The site on the general stress protein FMN-binding split barrel domain-containing protein poses a problem of mixed chemistry. Its β-strands expose aromatic and aliphatic side chains among small hydroxyl-bearing ones, with charged residues alongside, so a binder must cover nonpolar surface without leaving buried polar groups unpaired.

Target sequence: MTSDPTSVQKIAELAKGIDFAMLTTVDENGDFVSRPMAQQRTDFDGNLWFLSSRDSRKVAQLTANPRVGVALTSRDVWVSVNGTAEVLTDGDKAEELWSPQMEGWFPQGPRDDSVVVVKVTGETAEYWDTPGGLVASVLSLVKVKTTGERYHGNENEVVEL

Starting 66-residue minibinder: DPDLVPITATEIFNLAEAQARQMRGLGNPDAVVTVEEGPRRLRLVFRFTRRGEPRRFVNVFRRIPD

Backbone model:
Amino acid sequence: MTSDPTSVQKIAELAKGIDFAMLTTVDENGDFVSRPMAQQRTDFDGNLWFLSSRDSRKVAQLTANPRVGVALTSRDVWVSVNGTAEVLTDGDKAEELWSPQMEGWFPQGPRDDSVVVVKVTGETAEYWDTPGGLVASVLSLVKVKTTGERYHGNENEVVEL
Amino acid sequence: DPDLVPITATEIFNLAEAQARQMRGLGNPDAVVTVEEGPRRLRLVFRFTRRGEPRRFVNVFRRIPD
Repeated sequence: MTSDPTSVQKIAELAKGIDFAMLTTVDENGDFVSRPMAQQRTDFDGNLWFLSSRDSRKVAQLTANPRVGVALTSRDVWVSVNGTAEVLTDGDKAEELWSPQMEGWFPQGPRDDSVVVVKVTGETAEYWDTPGGLVASVLSLVKVKTTGERYHGNENEVVEL
Repeated sequence: DPDLVPITATEIFNLAEAQARQMRGLGNPDAVVTVEEGPRRLRLVFRFTRRGEPRRFVNVFRRIPD
């Protein structure tokens, strides 16, 4: 499925500077499980990228059921992405995603066999662009989107990815 | 609790809304995500139904000032 470049750019703008994401997966019993995932500042390209241990519970869950949700938030925005995940052994990509803090979790480096890349292909996204702090509480009933997208007249906007 | 992800109250309420919509998109139309506030911690509480049974999951964060 090919993402719309305008929608991708919008999500990338909203997600700028967000340094963690909540990854929601489905476990073997069909229950939802969610955990924070470290995310370096990255440009959203229609995909969300994470590093994980090959042996982790989340990797087993994604192998069995690739349906996932990813939530990103800051003071001013929230973004919810639904899509599918793929677990990859990709040392080049792992190096690209690497940051110094990853050395504590993955001391053998990005190319070690214990490190996998989780690629989430975004299928739909929903977002809310709210002014920060106290102003956001006052304006919650009226939200105005910018960047050339049509105003929809509700509290949020769903975009095709 | 230095191992807990830091979050502000404003941020976790935004996160709760995003995650409720995400869980509904994953096929649970009854999903509710709420926030429980404490002085040092914020709890993101997930409630949903699976095969007719109520389910509950919690993520705990370190509270930081807005």

The binder meets the site mainly with its first helix and its second and third strands. All complexes described here are modelled, and the outcomes are predicted from them rather than measured. Each design is compared with its parent, the best sequence up to that point.

Changing Arg55 to Tyr, in the third strand, is strongly disfavored by the calculation. The parent's arginine forms a salt bridge with target Asp31, which a neutral phenol cannot replace. That loss is a likely cause, although the variant cannot be placed reliably.

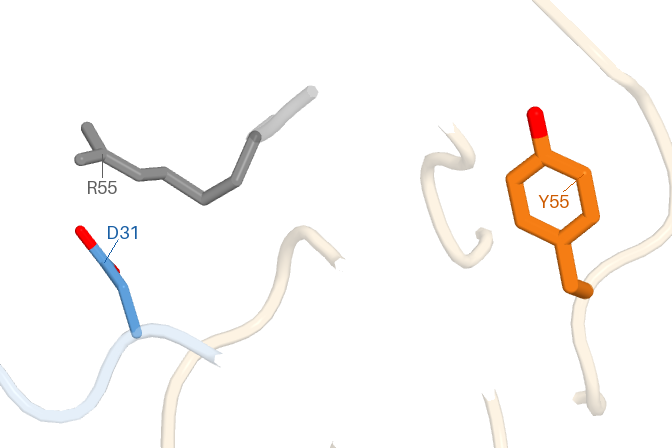
Arg55 to Tyr, laid onto the parent's pose beside target Asp31, with the old side chain gray, the new one orange and the target blue. In every panel, a dashed line is a polar contact in that particular model; the text goes by what most predictions agree on, which may be fewer bonds.

With Glu11 to Thr and Asn14 to His, both in the helix, the modelled interaction gets weaker. In the parent, Glu11 lies against target Ser74 and Arg75, while Asn14 hydrogen-bonds to their backbone and touches target Trp78. The new pose is uncertain, and either change could be responsible.

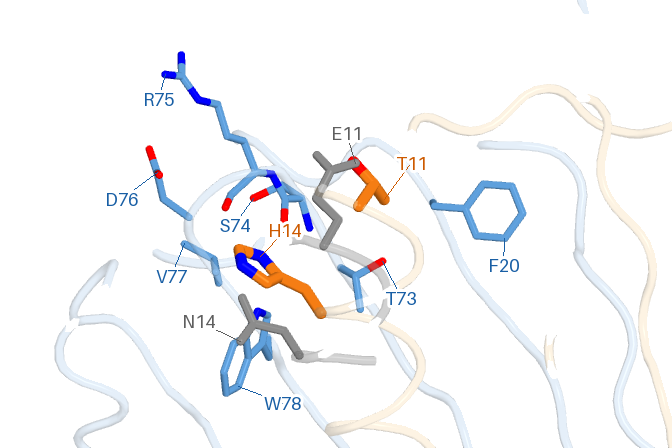
Glu11 to Thr and Asn14 to His near target Ser74, Arg75 and Trp78.

Pairing Glu11 to Asp with Arg50 to Met makes the modelled interaction much weaker. One change shortens the acid beside target Arg75, and the other removes a positive charge from the second strand, next to target Gly30. No dependable complex emerges, and the two effects cannot be separated.

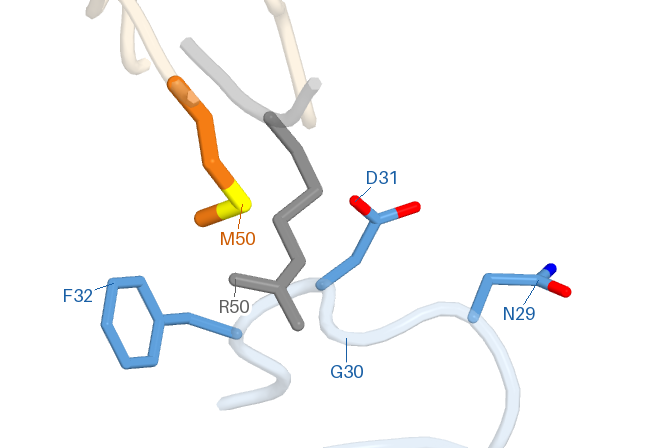
Arg50 to Met near target Asn29, Gly30 and Asp31.

Changing Glu17 to Ile leaves the modelled interaction about the same, and the parent is kept. Both side chains rest on target Trp78, suggesting that this helix contact does not need a charge. Elsewhere, binder Phe46 loses its contact with target Ser34.

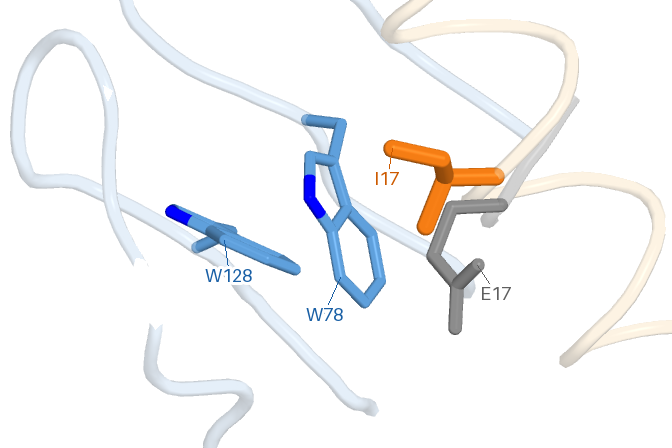
Glu17 to Ile near target Trp78 and Trp128.

The calculation disfavors Asn14 to Phe. A phenyl ring cannot make the amide's hydrogen bonds to the backbone of target Ser74 and Arg75, which may explain the result, though the variant's position is unresolved.

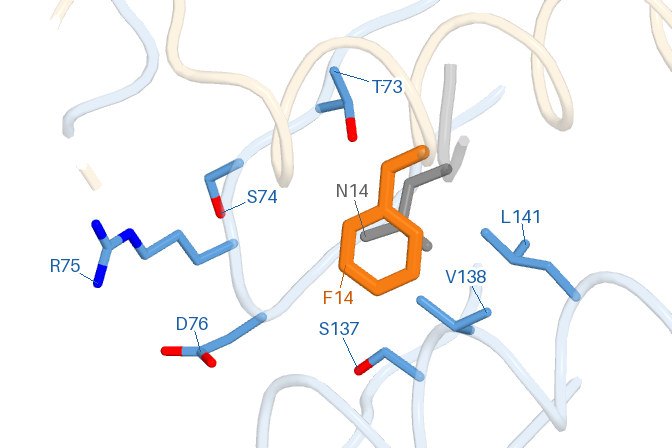
Asn14 to Phe near target Ser74, Arg75 and Asp76.

The design combining Leu15 to Phe and Phe57 to Tyr is strongly disfavored. In the parent, Leu15 reaches from the helix to target Met22 and Thr73, and Phe57 on the third strand covers target Val33 and Ser34. Either larger side chain might crowd the interface, but there is no trustworthy pose to show which.

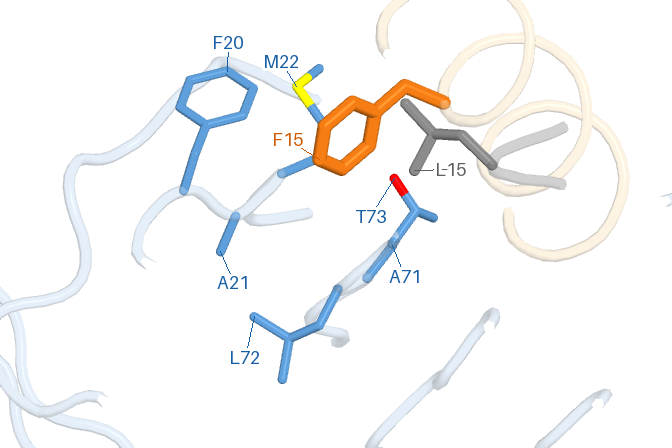
Leu15 to Phe near target Phe20, Met22 and Thr73.

With Asn14 to Ala, the modelled interaction gets much weaker. The complex is poorly defined, but a methyl group would presumably give up both the hydrogen bonds to the target loop and much of the contact with target Trp78.

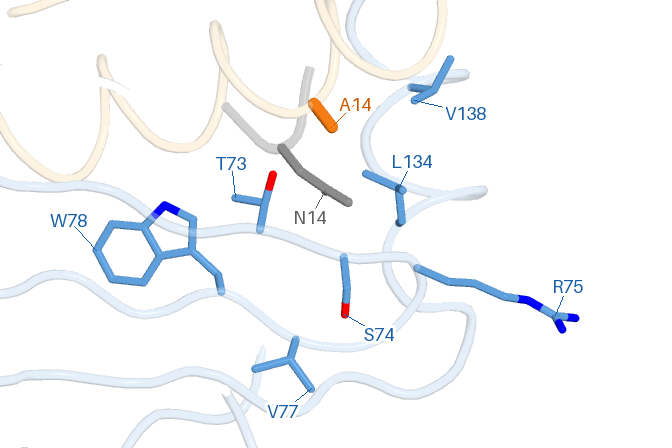
Asn14 to Ala near target Ser74, Arg75 and Trp78.

Changing Phe48 to Trp, in the second strand, is strongly favored by the calculation, and this design becomes the parent. Both rings lie against target Asp31 and Phe32, and the larger indole probably covers them more fully. A backbone hydrogen bond also appears between binder Gln22 and target Ser80.

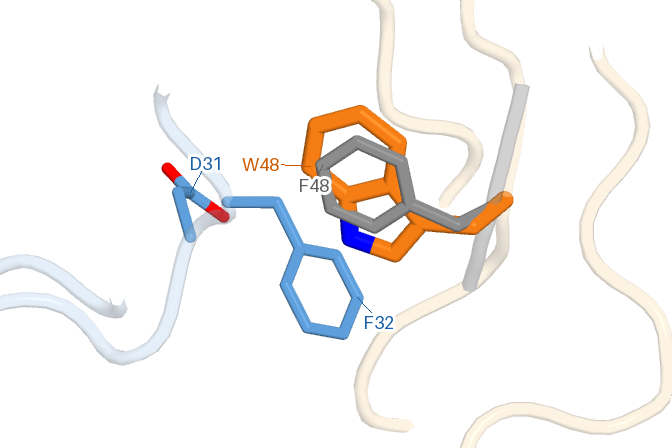
Phe48 to Trp beside target Asp31 and Phe32.

At the same position, Trp48 to Tyr weakens the modelled interaction. Tyrosine still touches target Phe32 and adds a hydrogen bond to its backbone, while binder Ala18 gains contact with target Ala71. The contact with target Asp31 is lost, however, suggesting that broad coverage matters more here than an added polar bond.

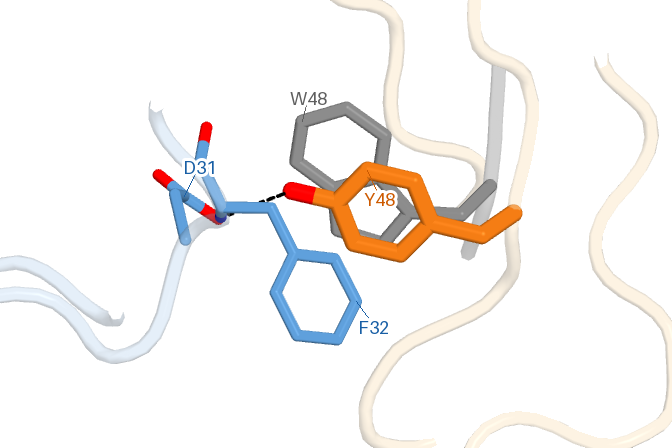
Trp48 to Tyr beside target Asp31 and Phe32.

In the helix, Gln19 to Trp is strongly disfavored. The glutamine hydrogen-bonds to target Thr24 and Ser34 and sits against target Ala71. An indole is probably too bulky for this space and poorly suited to pairing with both hydroxyls, although the model cannot settle on a pose.

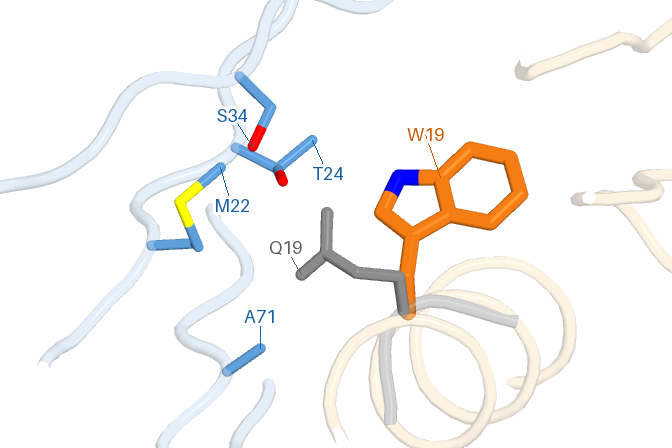
Gln19 to Trp, laid onto the parent's pose among target Met22, Thr24, Ser34 and Ala71.

The charge reversal Glu11 to Lys makes the modelled interaction much weaker. The parent's glutamate lies near the like-charged target Asp19, but it also rests on target Ser74 and Arg75. Repulsion from that arginine may outweigh any attraction to the aspartate, an inference with no reliable variant structure to check it against.

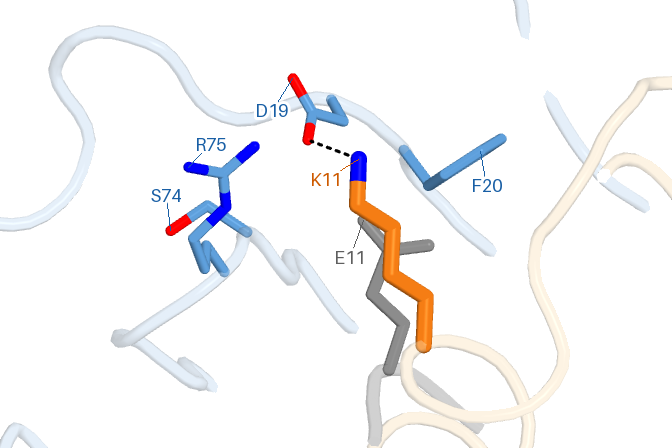
Glu11 to Lys near target Asp19, Ser74 and Arg75.

Together, the helix changes Arg21 to His and Met23 to Leu are favored, and both are carried forward. Histidine stays against target Trp78 and Glu126, replacing the salt bridge to the latter with a hydrogen bond, and leucine takes over methionine's contact with target Phe32. The bond between binder Gln22 and target Ser80 disappears. These contacts do not clearly explain the gain or assign it to either change.

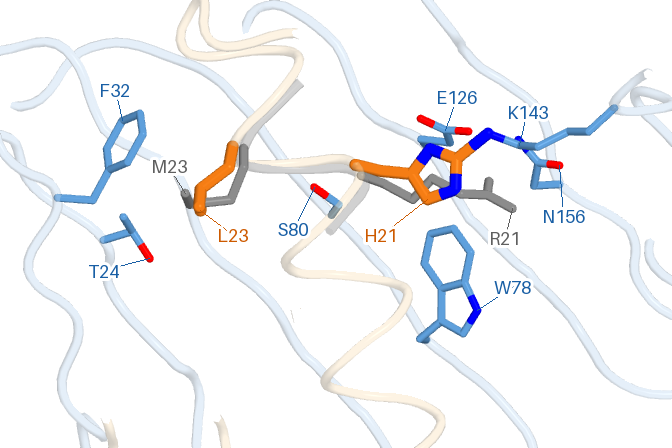
Arg21 to His and Met23 to Leu near target Phe32, Trp78 and Glu126.

Lengthening Asn14 to Gln is disfavored by the calculation. Glutamine keeps the contact with target Trp78 and the hydrogen bond to the backbone of target Arg75, but loses the one to Ser74. The shorter amide seems better matched to this loop.

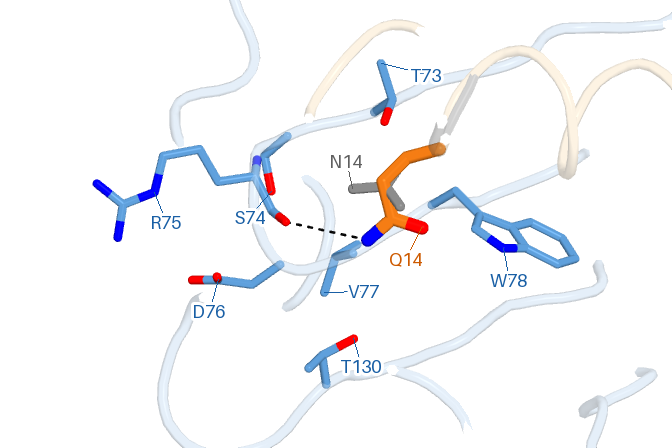
Asn14 to Gln near target Ser74, Arg75 and Trp78.

With Gln22 to Val in the helix, the modelled interaction gets stronger, giving a new parent. Glutamine's hydrogen bonds to target Thr24 and the Val70 backbone give way to packing against target Thr24, Gly69, Val70, Ala71 and Ser80, plus a backbone hydrogen bond to target Asn82. Binder Ala18 gains contact with target Ala71, while binder Gln19 loses contact with target Met22. A compact, branched side chain appears to suit this patch of small residues.

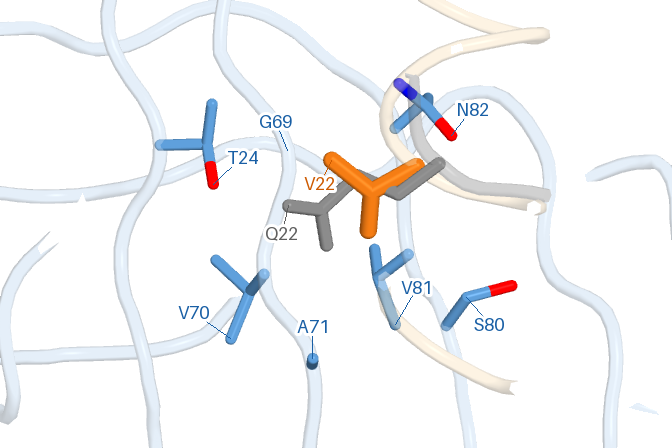
Gln22 to Val among target Thr24, Gly69, Val70, Ala71, Ser80 and Asn82.

Changing Phe57 to Leu is neither favored nor disfavored, so the parent stands. Leucine covers the same target residues, Val33 and Ser34, implying that a ring is dispensable. Binder Leu15 and Phe46 lose their respective contacts with target Phe20 and Ser34, at no evident net cost.

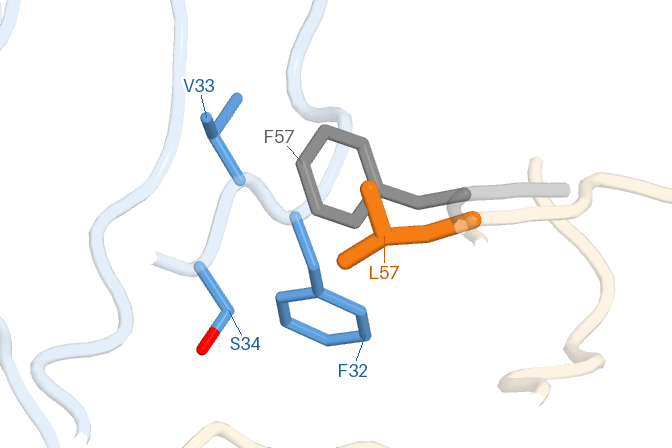
Phe57 to Leu near target Val33 and Ser34.

The combination of Ala18 to Lys and Val22 to Leu is strongly disfavored. In the parent, Ala18 is tucked against target Ala71 and Trp78, and Val22 fills the adjoining patch one helical turn away. The variant has no well-defined pose, but either longer side chain could hold the helix off the target's strands.

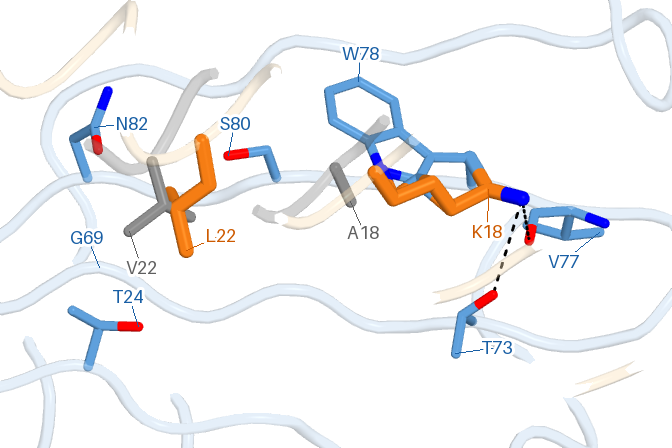
Ala18 to Lys and Val22 to Leu near target Thr24, Gly69, Trp78 and Ser80.

With Phe57 to Met and Asp66 to Gln, the modelled interaction is essentially unchanged, and neither is retained. Methionine preserves the contacts with target Val33 and Ser34. At the binder's C-terminus, the salt bridge to target Arg75 dwindles to a glancing contact, so that bridge may contribute little, unless the two changes offset each other.

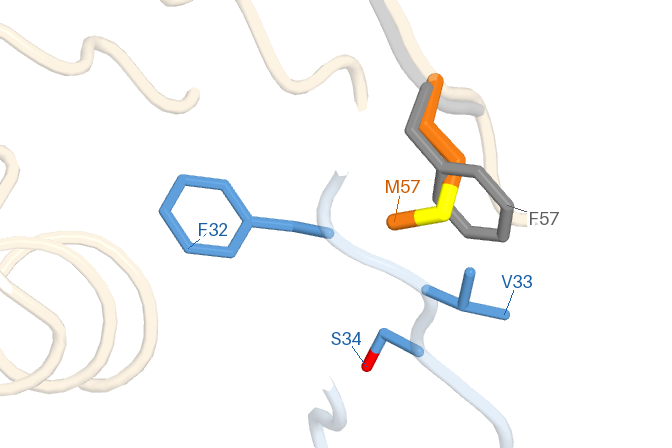
Phe57 to Met near target Val33 and Ser34.

Changing Trp48 to Phe along with Arg50 to His weakens the modelled interaction. Phenylalanine still meets target Asp31 and Phe32. Histidine keeps the hydrogen bond to the backbone of target Asn29 and the contact with Gly30, but lacks the salt bridge that this parent's arginine makes with Asp31. The earlier comparison at position 48 implicates the smaller ring, and the lost charge may add to the cost.

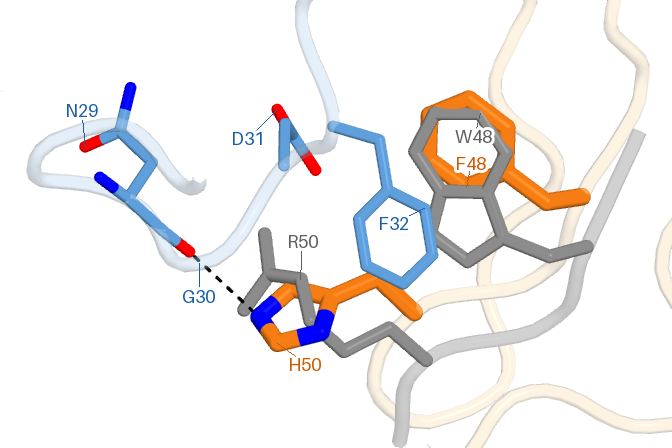
Trp48 to Phe and Arg50 to His near target Asn29, Gly30, Asp31 and Phe32.

The calculation strongly disfavors Ala18 to Leu. No reliable placement results, but the space against target Ala71 and Trp78 probably admits little more than a methyl group, which would also fit the design with lysine here.

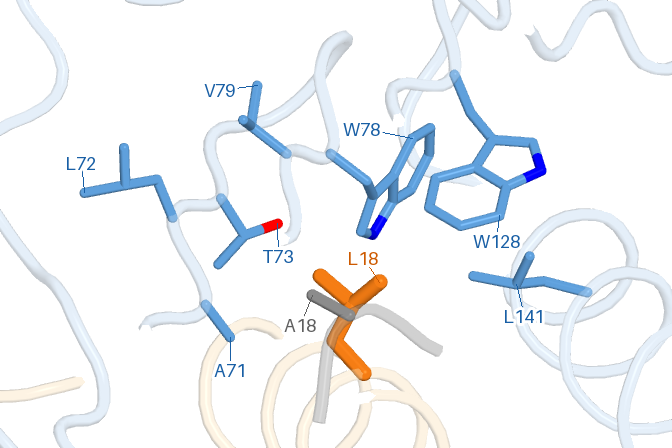
Ala18 to Leu near target Ala71, Thr73 and Trp78.

The best design overall carries Arg21 to His, Gln22 to Val, Met23 to Leu and Phe48 to Trp. It is strongly favored by the calculation over the starting sequence, and its interface is predicted with confidence.

Its sequence: DPDLVPITATEIFNLAEAQAHVLRGLGNPDAVVTVEEGPRRLRLVFRWTRRGEPRRFVNVFRRIPD

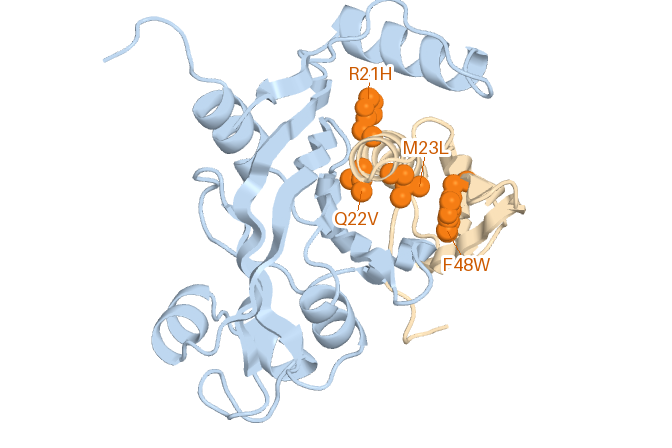
The whole final complex, with the target pale blue, the binder pale orange and the side chains that differ from the start as orange spheres.

Against this target, the predictions favor a helix with small nonpolar side chains where it approaches the strands: alanine at binder position 18 and valine at 22. Nearby they favor amides matched to their partners, with Asn14 reaching the backbone of target Ser74 and Arg75, and Gln19 pairing with target Thr24 and Ser34. Around target Asp31 and Phe32, they favor a broad indole at binder position 48 and arginine at 55, and possibly at 50. Binder His21 and Leu23 are supported only as a pair, while positions 17 and 57 tolerate the nonpolar replacements tried. The changes to avoid, by these predictions, are added bulk at 18 or 19, a positive charge at 11, a smaller ring at 48, loss of the salt bridge at 55, and replacement of Asn14, even by glutamine.